Q: What surface of Diphthamide biosynthesis protein 3 does this antibody Fv cover?

The target is: MSDDEGISIYDEVEIEDMTFDEAMGVYQFPCPCGDKFQITLEDLLDEQDIAVCPSCSLMIRVIFDLDDLPKPPTSGASGGQVPITA

The starting antibody is: VH: QVQLQESGPGLVKPSETLSVTCTVSGGSVSGPGVILGWIRQPPGKGLEWIGSILQTKHTKYNPSLKSRVTISVDTSKNQFSLKLSSVTAADTAVYYCARASGKEIKYGGRRRRLKKFHWGQGTLVTVSS VL: DIQMTQSPSTLSASVGDSVTITCRASQSIYKRLAWYQQKPGKAPKLLIYKAKYLESGVPSRFSGSGSGTEFTLTISSLQPDDFATYYCQQDLDLEWTFGQGTKLEIK

Predicted complex (target, then binder):
């Protein structure tokens, strides 16, 4: 593969351009196949940065700063903070 | 560097099938994240998307053309083709092929992987008796 | 179906002017918008991708902005080489929908 030696990434998306689904705990972005790329907040906090489309397996890299993510509910719930949406 | 080159018939008679082939070098027509597409431009008019195919599998066509259009991919020749059936004078246009895929670039001193489009030079196809 | 509407259709300006071209999407395309320049007899040339990123080799007098449904291309300090037709294009989905074009003419 002449233009990618590792994970074949379709594109990169900044997290502020993704939509957060509070009920599912996932960030989403439209896929060209008609479905959506997904990555959980848990995966982002675990420093995973690949969102995958469940229908076509296309992948994007999510651009984010770990310090800007919502805190996990078990470690900082006293403030009542909701996850940030794009 | 990715390069695309169209090869087309130049002249097609009405009611026949228009066929254009795009040869790709410096990149694959297949694989994860590859989208191949066709765009046309009638003389003096704007750009019109014809159709696209994602990963040689997921296709979408312009609804106004969809009954007459087929896009096919030949991975062994690293080519993809457009066929447009039952042509009329309204199908006279410059036909462009295009490929989109992720490409590593430098931006702000960092390496980023961004979707990039590459276009062919275009080939004029005239539909005339 | 995502429709792209460009305005104005024709724009007259002089060398040295600054001009703005607007593109509106019928629904949010996030930042999935590209700007192209086209001269007669040539393929479109990419200027800006993802709404704001300049393609390599494009002069910094070109800039793009916007997100969602409203986007602008600004050309500051127009040069003679900038008189051409400009198109916006969305690439959020497989339907690579183009605006109808803006012809930038010398006054």
């Amino acid at each position: 593969m002449s233009d990618d030696e590792g994970i074949s990434i379709y594109d990169e998306v900044e997290i502020e351009d993704m939509t957060f689904d509070e009920a599912m705990g996932v960030y989403q972005f439209p896929c060209p196949c008609g479905d959506k790329f997904q990555i959980t907040l848990e995966d982002l906090l675990d420093e995973q940065d690949i969102a995958v489309c469940p229908s076509c397996s296309l992948m994007i890299r999510v651009i984010f700063d770990l310090d800007d993510l919502p805190k996990p509910p078990t470690s900082g719930a006293s403030g009542g903070q909701v996850p940030i949406t794009a | 560097q990715v390069q695309l080159q169209e090869s087309g018939p130049g002249l097609v008679k009405p009611s026949e099938t228009l066929s254009v082939t795009c040869t790709v070098s410096g990149g694959s027509v297949s694989g994860p994240g590859v989208i191949l597409g066709w765009i046309r431009q009638p003389p003096g008019k704007g750009l019109e998307w014809i159709g696209s195919i994602l990963q040689t599998k997921h296709t979408k066509y312009n609804p106004s053309l969809k009954s007459r259009v087929t896009i096919s991919v030949d991975t062994s020749k690293n080519q993809f083709s457009l066929k447009l059936s039952s042509v009329t004078a309204a199908d006279t246009a410059v036909y462009y092929c295009a490929r989109a895929s992720g490409k590593e670039i430098k931006y702000g001193g960092r390496r980023r992987r961004l979707k990039k489009f590459h276009w062919g030079q275009g080939t004029l196809v005239t539909v005339s008796s | 179906d995502i429709q792209m509407t460009q305005s104005p259709s024709t724009l007259s300006a002089s060398v040295g002017d600054s001009v703005t071209i607007t593109c509106r999407a019928s629904q949010s395309i996030y930042k999935r918008l590209a700007w192209y320049q086209q001269k007669p007899g040539k393929a479109p040339k990419l200027l800006i991708y993802k709404a704001k990123y300049l393609e390599s080799g494009v002069p910094s007098r070109f800039s793009g902005s916007g997100s969602g449904t409203e986007f602008t291309l600004t050309i500051s300090s127009l040069q003679p080489d900038d008189f051409a037709t400009y198109y916006c294009q969305q690439d959020l989905d497989l339907e690579w929908t183009f605006g109808q074009g803006t012809k930038l003419e010398i006054k």

A: It covers an acidic patch and the nonpolar surface beside it. Asp11, Glu12 and the helix residue Asp17 meet arginines and lysines on the antibody, while Ile9, Tyr10, Phe29, Pro30 and Pro32 offer loop and strand surface to pack against. Structures and outcomes here are both computed, not measured, with each substitution judged by its modelled interface.

Antibody residues carry H: or L: for the heavy or light chain, and target residues have no prefix. Numbering is sequential along each chain.

Q: What does H:R113T do in CDR-H3?

A: H:Arg113 lies against Ile9 and Glu12, hydrogen bonding to the Ile9 backbone and, through its own backbone, to Glu12. With threonine, predicted binding is stronger, and the substitution is carried forward. Threonine still touches both residues and keeps a backbone hydrogen bond to Glu12, which gains contacts with H:Arg112 and L:Arg32. A compact, beta-branched side chain may suit this stretch and let its neighbours settle closer.

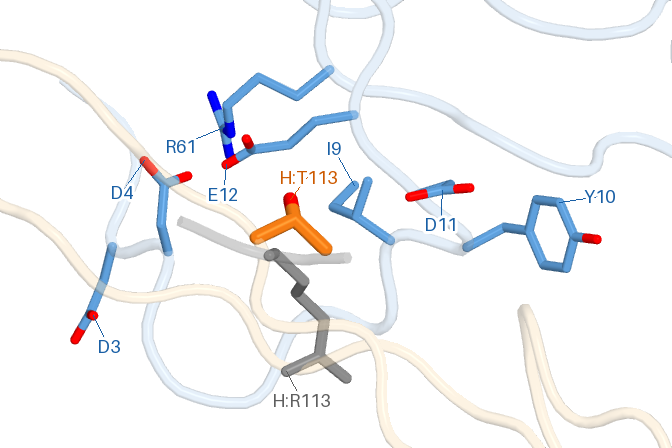
H:R113T near Ile9 and Glu12, with the old side chain in gray, the new one in orange and target residues in blue. Throughout, dashed lines are the polar contacts of just the one model drawn; the text goes by what most predictions agree on, which may be fewer bonds.

Q: And H:R111K, in the same loop?

A: H:Arg111 forms a salt bridge with Asp4 but also sits near the positive Arg61. The design ranks about level with the best design so far, so arginine stays. Lysine only grazes Glu12, and losing an attraction together with a repulsion may cancel out.

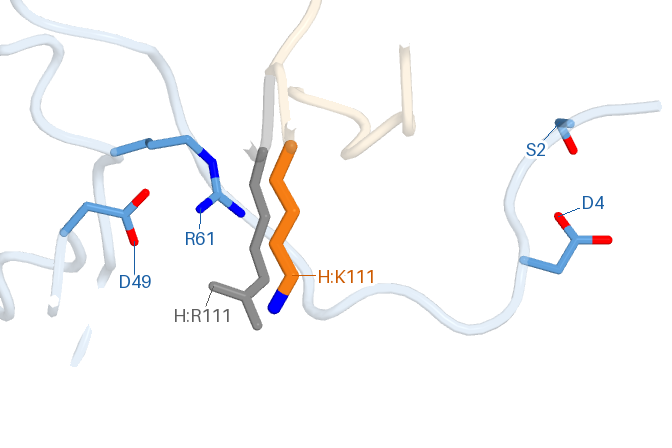
H:R111K, shown with the target's Asp4 and Arg61.

Q: What about H:P32S in CDR-H1?

A: H:Pro32 rests on Ser8 and hydrogen bonds to it through the backbone. Predicted binding is essentially unchanged, and proline is retained. Serine keeps the hydrogen bond without the packing, which suggests that this packing contributes little.

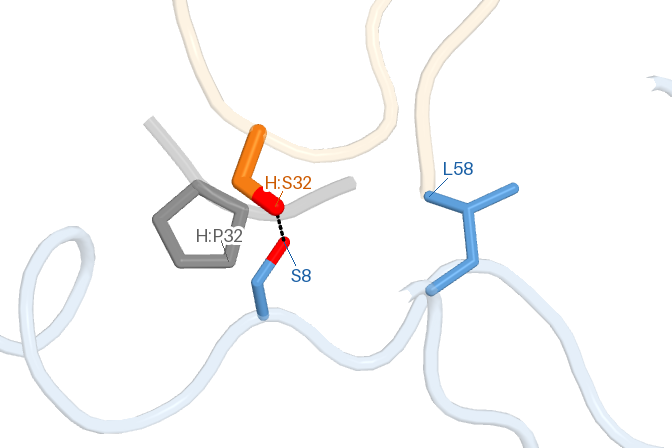
H:P32S beside the target's Ser8 and Leu58.

Q: How does L:Y30M fare in CDR-L1?

A: L:Tyr30 lies across Asp17, Phe29 and Pro30. Methionine is expected to hurt. It reaches the same residues, so the contacts alone do not explain the result. A flat, rigid ring may fit against Phe29 and Pro30 better than a flexible chain does.

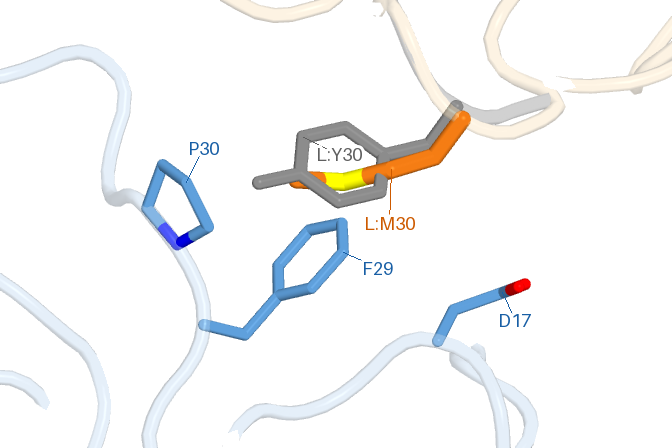
L:Y30M with Asp17, Phe29 and Pro30.

Q: What happens with H:E104W?

A: H:Glu104, in CDR-H3, only brushes Asp4. The design ranks worse, even though tryptophan packs against Asp4 and Ser8 and L:Leu92 gains contact with Pro30. A bulky nonpolar group may be a poor match for these polar surroundings, whatever contact it adds.

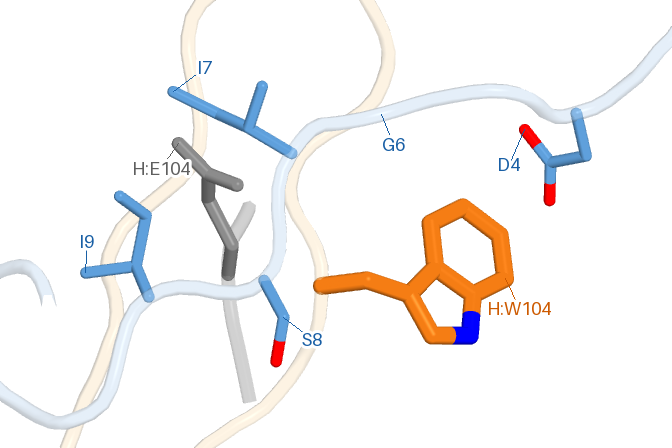
H:E104W near Asp4 and Ser8, with the old binder laid onto the new pose.

Q: What does H:T113I do?

A: H:Thr113 touches Ile9 and Glu12, with a backbone hydrogen bond to the latter. Isoleucine makes no real difference to the ranking, so threonine stays. It preserves those contacts and also reaches Asp11. The branched shape they share probably matters more than threonine's hydroxyl.

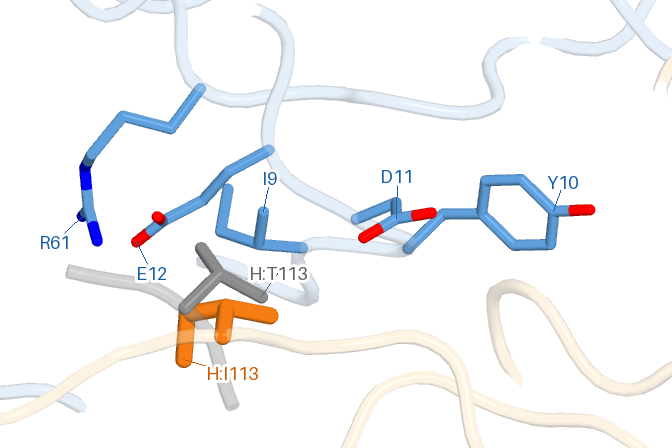
H:T113I among Ile9, Asp11 and Glu12.

Q: And H:T113G?

A: This removes the side chain lying against Ile9 and Glu12, and predicted binding is weaker. The position's backbone hydrogen bond to Glu12 survives, but its packing goes, as does the bond from L:Arg32 to the Glu12 backbone. New backbone bonds from H:Lys103 to Ile9 and H:Ile105 to Ile7 do not make up for it. Glycine may leave the loop too loose.

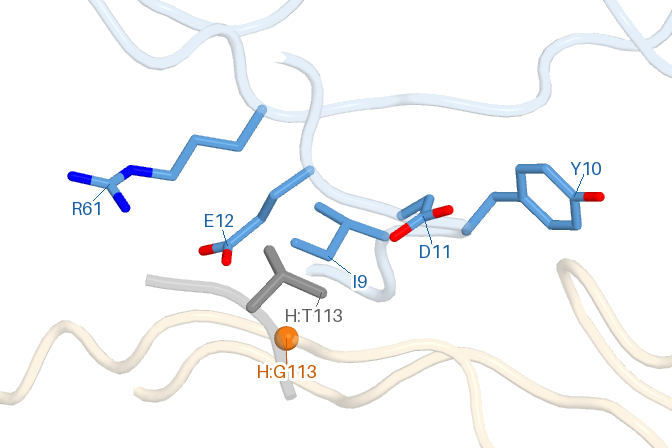
H:T113G with Ile9 and Glu12.

Q: What comes of H:E104L?

A: The glutamate has only its glancing contact with Asp4, yet with leucine the antibody is far less likely to bind, by the model. No reliable pose emerges, so there are no new contacts to interpret. As with tryptophan, trading a charge for a nonpolar group may disturb the loop.

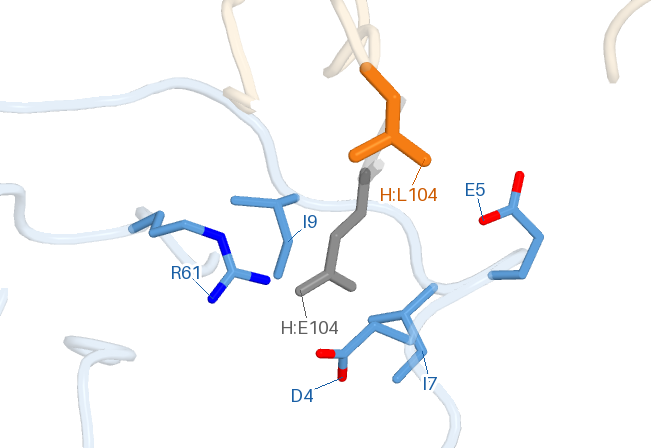
H:E104L near Asp4 and Glu5, with the variant laid onto the earlier design's pose.

Q: How about L:Y30Q?

A: Glutamine replaces the ring that spans Asp17, Phe29 and Pro30, and is predicted to impair binding. It touches only Phe29, although L:Lys31 and L:Leu92 pick up packing with Asp17 and Pro30, respectively. Together with methionine, this points to a preference for the aromatic ring.

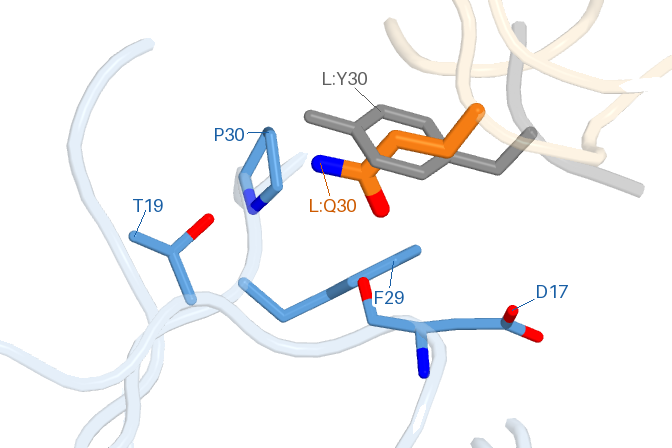
L:Y30Q beside Asp17, Phe29 and Pro30.

Q: What does H:R111P change?

A: It removes the arginine that pairs with Asp4 and lies close to Arg61. The ranking hardly moves, and the substitution is not kept. Proline leans on Arg61, while H:Arg112 gains contact with Ile63. With both lysine and proline tolerated, the Asp4 salt bridge looks dispensable.

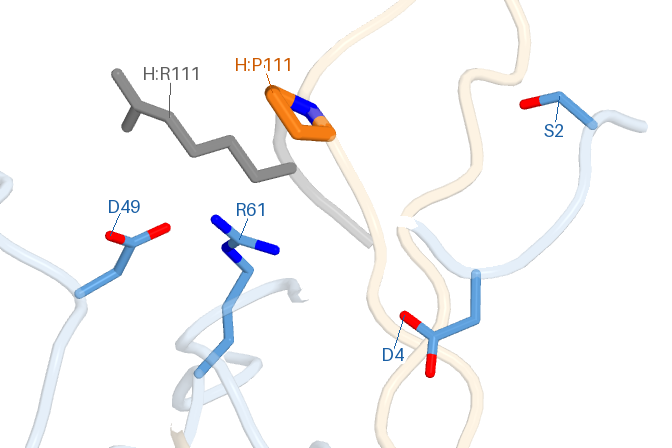
H:R111P with the target's Asp4 and Arg61.

Q: And next door, H:R112Y?

A: H:Arg112 lies along Glu12 and forms a salt bridge with it. The tyrosine design ranks far worse, and the model cannot place it on the target with confidence. That charge pair may be an important anchor, though the ring's bulk could also be responsible.

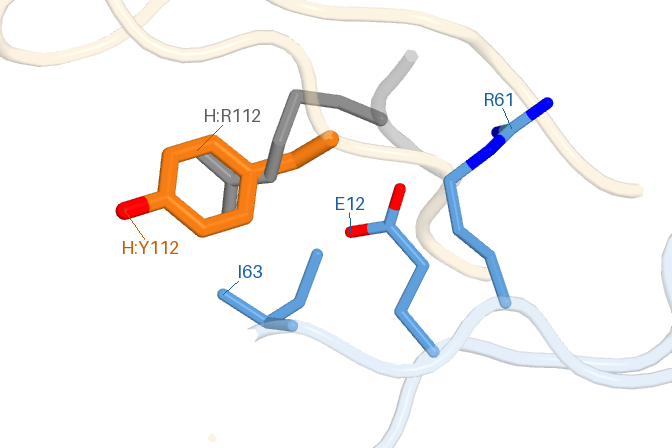
H:R112Y near Glu12, Arg61 and Ile63.

Q: What is the effect of H:E104F?

A: The starting point is again a glutamate that just reaches Asp4. Phenylalanine is expected to hurt. It sits against Asp4, and contacts appear between H:Gln55 and Leu58 and between L:Lys31 and Asp17. All three nonpolar replacements fare worse, which the direct contacts do not explain. Perhaps glutamate helps organize this strongly positive loop.

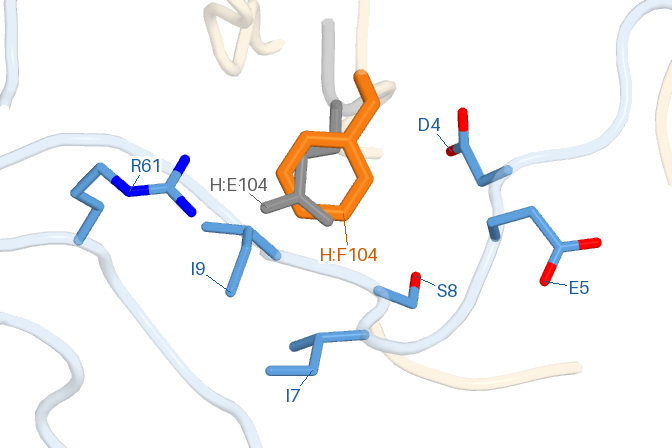
H:E104F alongside Asp4 and Glu5.

Q: What about H:K115P in CDR-H3?

A: H:Lys115 hydrogen bonds to Tyr10 and rests against Tyr10 and Asp11. Proline is predicted to improve binding and joins H:R113T in the best design so far. It keeps the packing without the hydrogen bond, and H:Ile35 gains contact with the target's Pro32, although L:Arg32 loses its contacts with Glu12 and Phe29. Proline's constrained backbone may hold the loop in a shape that fits.

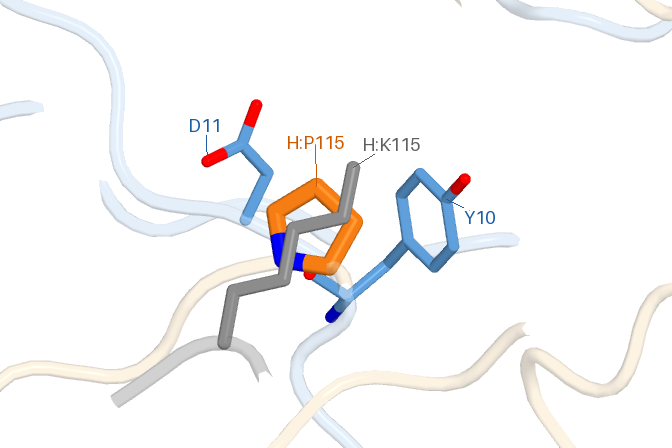
H:K115P beside Tyr10 and Asp11.

Q: How does L:R32Y compare with that design?

A: L:Arg32, in CDR-L1, makes a salt bridge with Asp11. Predicted binding is weaker with tyrosine, which hydrogen bonds to Asp11 and touches Phe29. H:Thr113 gains packing with Glu12, but L:Leu92 loses Phe29. A neutral hydrogen bond is probably a poor exchange for a charge pair on this acidic patch.

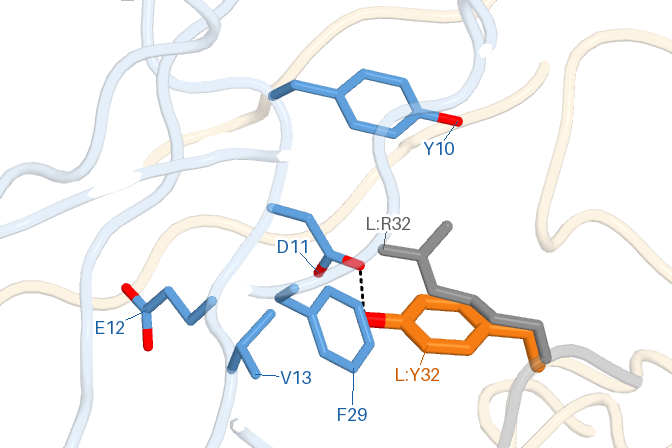
L:R32Y with Asp11, Glu12 and Phe29.

Q: What happens with H:P115Y?

A: H:Pro115 sits against Tyr10 and Asp11, and the design that replaces it ranks worse. Tyrosine touches only Tyr10. H:Thr113 reaches Asp11 but loses its backbone-to-backbone bond with Glu12, and both H:Leu54 and H:His58 lose Cys56. The larger residue, lacking proline's constraint, seems to shift the fit well beyond its own position.

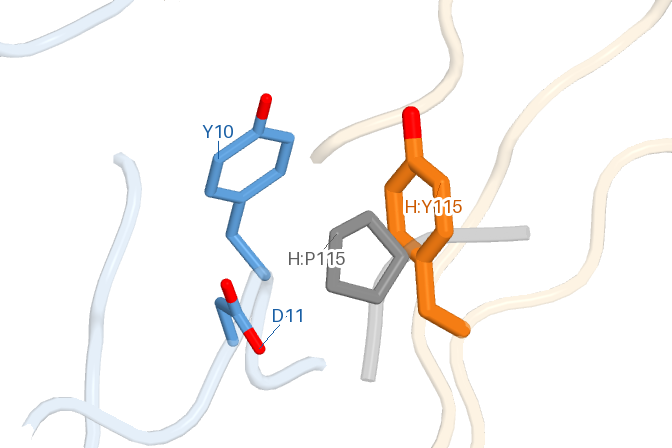
H:P115Y next to Tyr10 and Asp11.

Q: What does L:D93P do in CDR-L3?

A: L:Asp93 scarcely meets the target's Pro32. Even so, proline is predicted to impair binding severely, and no trustworthy pose results. It may distort the backbone that positions L:Leu92 and L:Leu94, both of which contact the target.

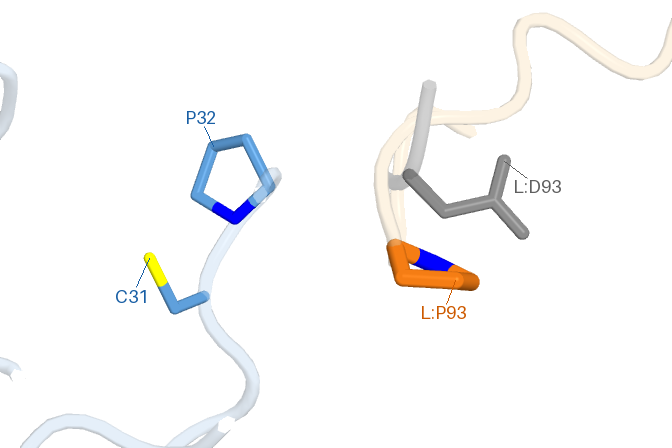
L:D93P near the target's Cys31 and Pro32.

Q: And L:L94Y?

A: L:Leu94 nestles against the target's Pro32, and their backbones share a hydrogen bond. By the model, the tyrosine design is much less likely to bind. Its placement is too uncertain to show contacts, but the ring may be too large for such a close approach.

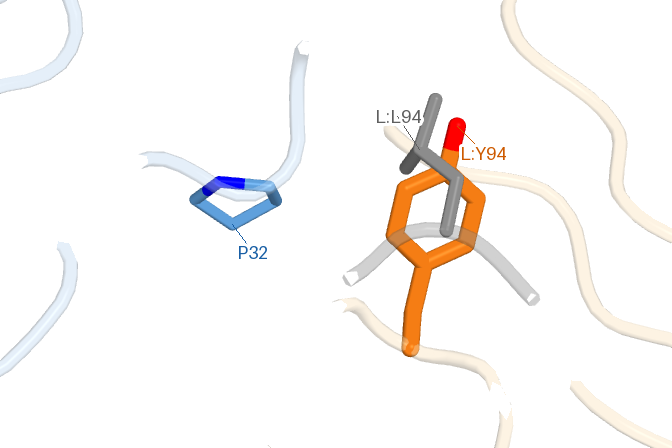
L:L94Y beside the target's Pro32.

Q: What about H:A100L, near the base of CDR-H3?

A: H:Ala100 only just reaches Tyr10. Leucine is expected to help, and it is kept. The longer side chain packs against Tyr10, probably filling space that alanine leaves open beside a ring already contacted by H:Ile35 and H:Pro115.

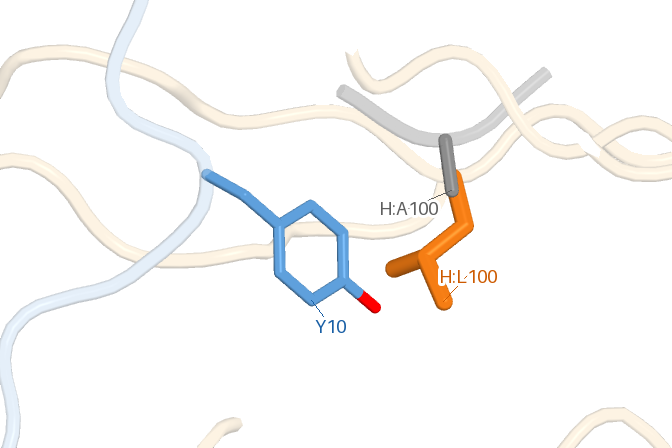
H:A100L with the target's Tyr10.

Q: Which design is best overall?

A: The one carrying H:A100L/R113T/K115P, with the light chain unchanged. It ranks far better than the start, and its interface is predicted with confidence.

Its sequence is: VH: QVQLQESGPGLVKPSETLSVTCTVSGGSVSGPGVILGWIRQPPGKGLEWIGSILQTKHTKYNPSLKSRVTISVDTSKNQFSLKLSSVTAADTAVYYCARLSGKEIKYGGRRRTLPKFHWGQGTLVTVSS VL: DIQMTQSPSTLSASVGDSVTITCRASQSIYKRLAWYQQKPGKAPKLLIYKAKYLESGVPSRFSGSGSGTEFTLTISSLQPDDFATYYCQQDLDLEWTFGQGTKLEIK

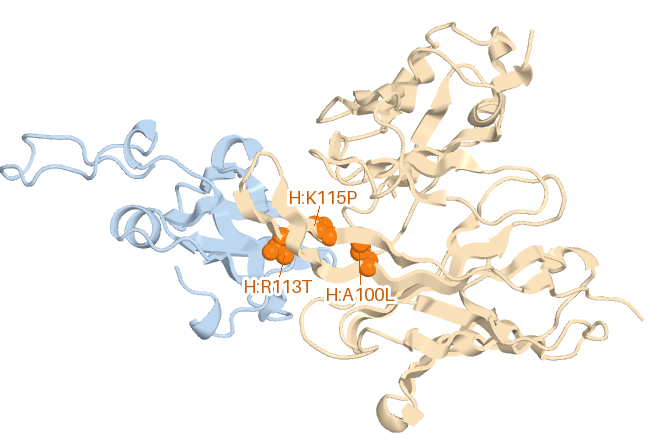
The whole final complex, with the target in pale blue, the binder in pale orange and the side chains that differ from the start as orange spheres.

Q: So what does this target want from a binder?

A: The predictions favor a CDR-H3 that fits closely along Ile9 to Glu12. That means leucine at H:100 against Tyr10, a beta-branched threonine or isoleucine at H:113 with its backbone bonded to Glu12, and proline at H:115 over Tyr10 and Asp11.

They also favor positive charge facing the acidic patch. L:Arg32 and L:Lys50 pair with Asp11, and L:Lys31 with Glu14 and Asp17, though neither lysine is tested by substitution. Arginine is preferred to tyrosine at H:112, even though its salt bridge does not appear in the final interface. Over Phe29, Pro30 and Pro32, the model prefers tyrosine at L:30 and leucine at L:94, with L:Leu92 alongside. H:111 and H:32 tolerate the substitutions tried, without gain.

The changes to avoid, by these predictions, are large nonpolar residues at H:104, glycine at H:113, flexible replacements for the L:30 ring, proline at L:93, and tyrosine at H:112, H:115, L:32 or L:94. Extra contact alone does not ensure stronger predicted binding, and a residue that hardly meets the target can still matter.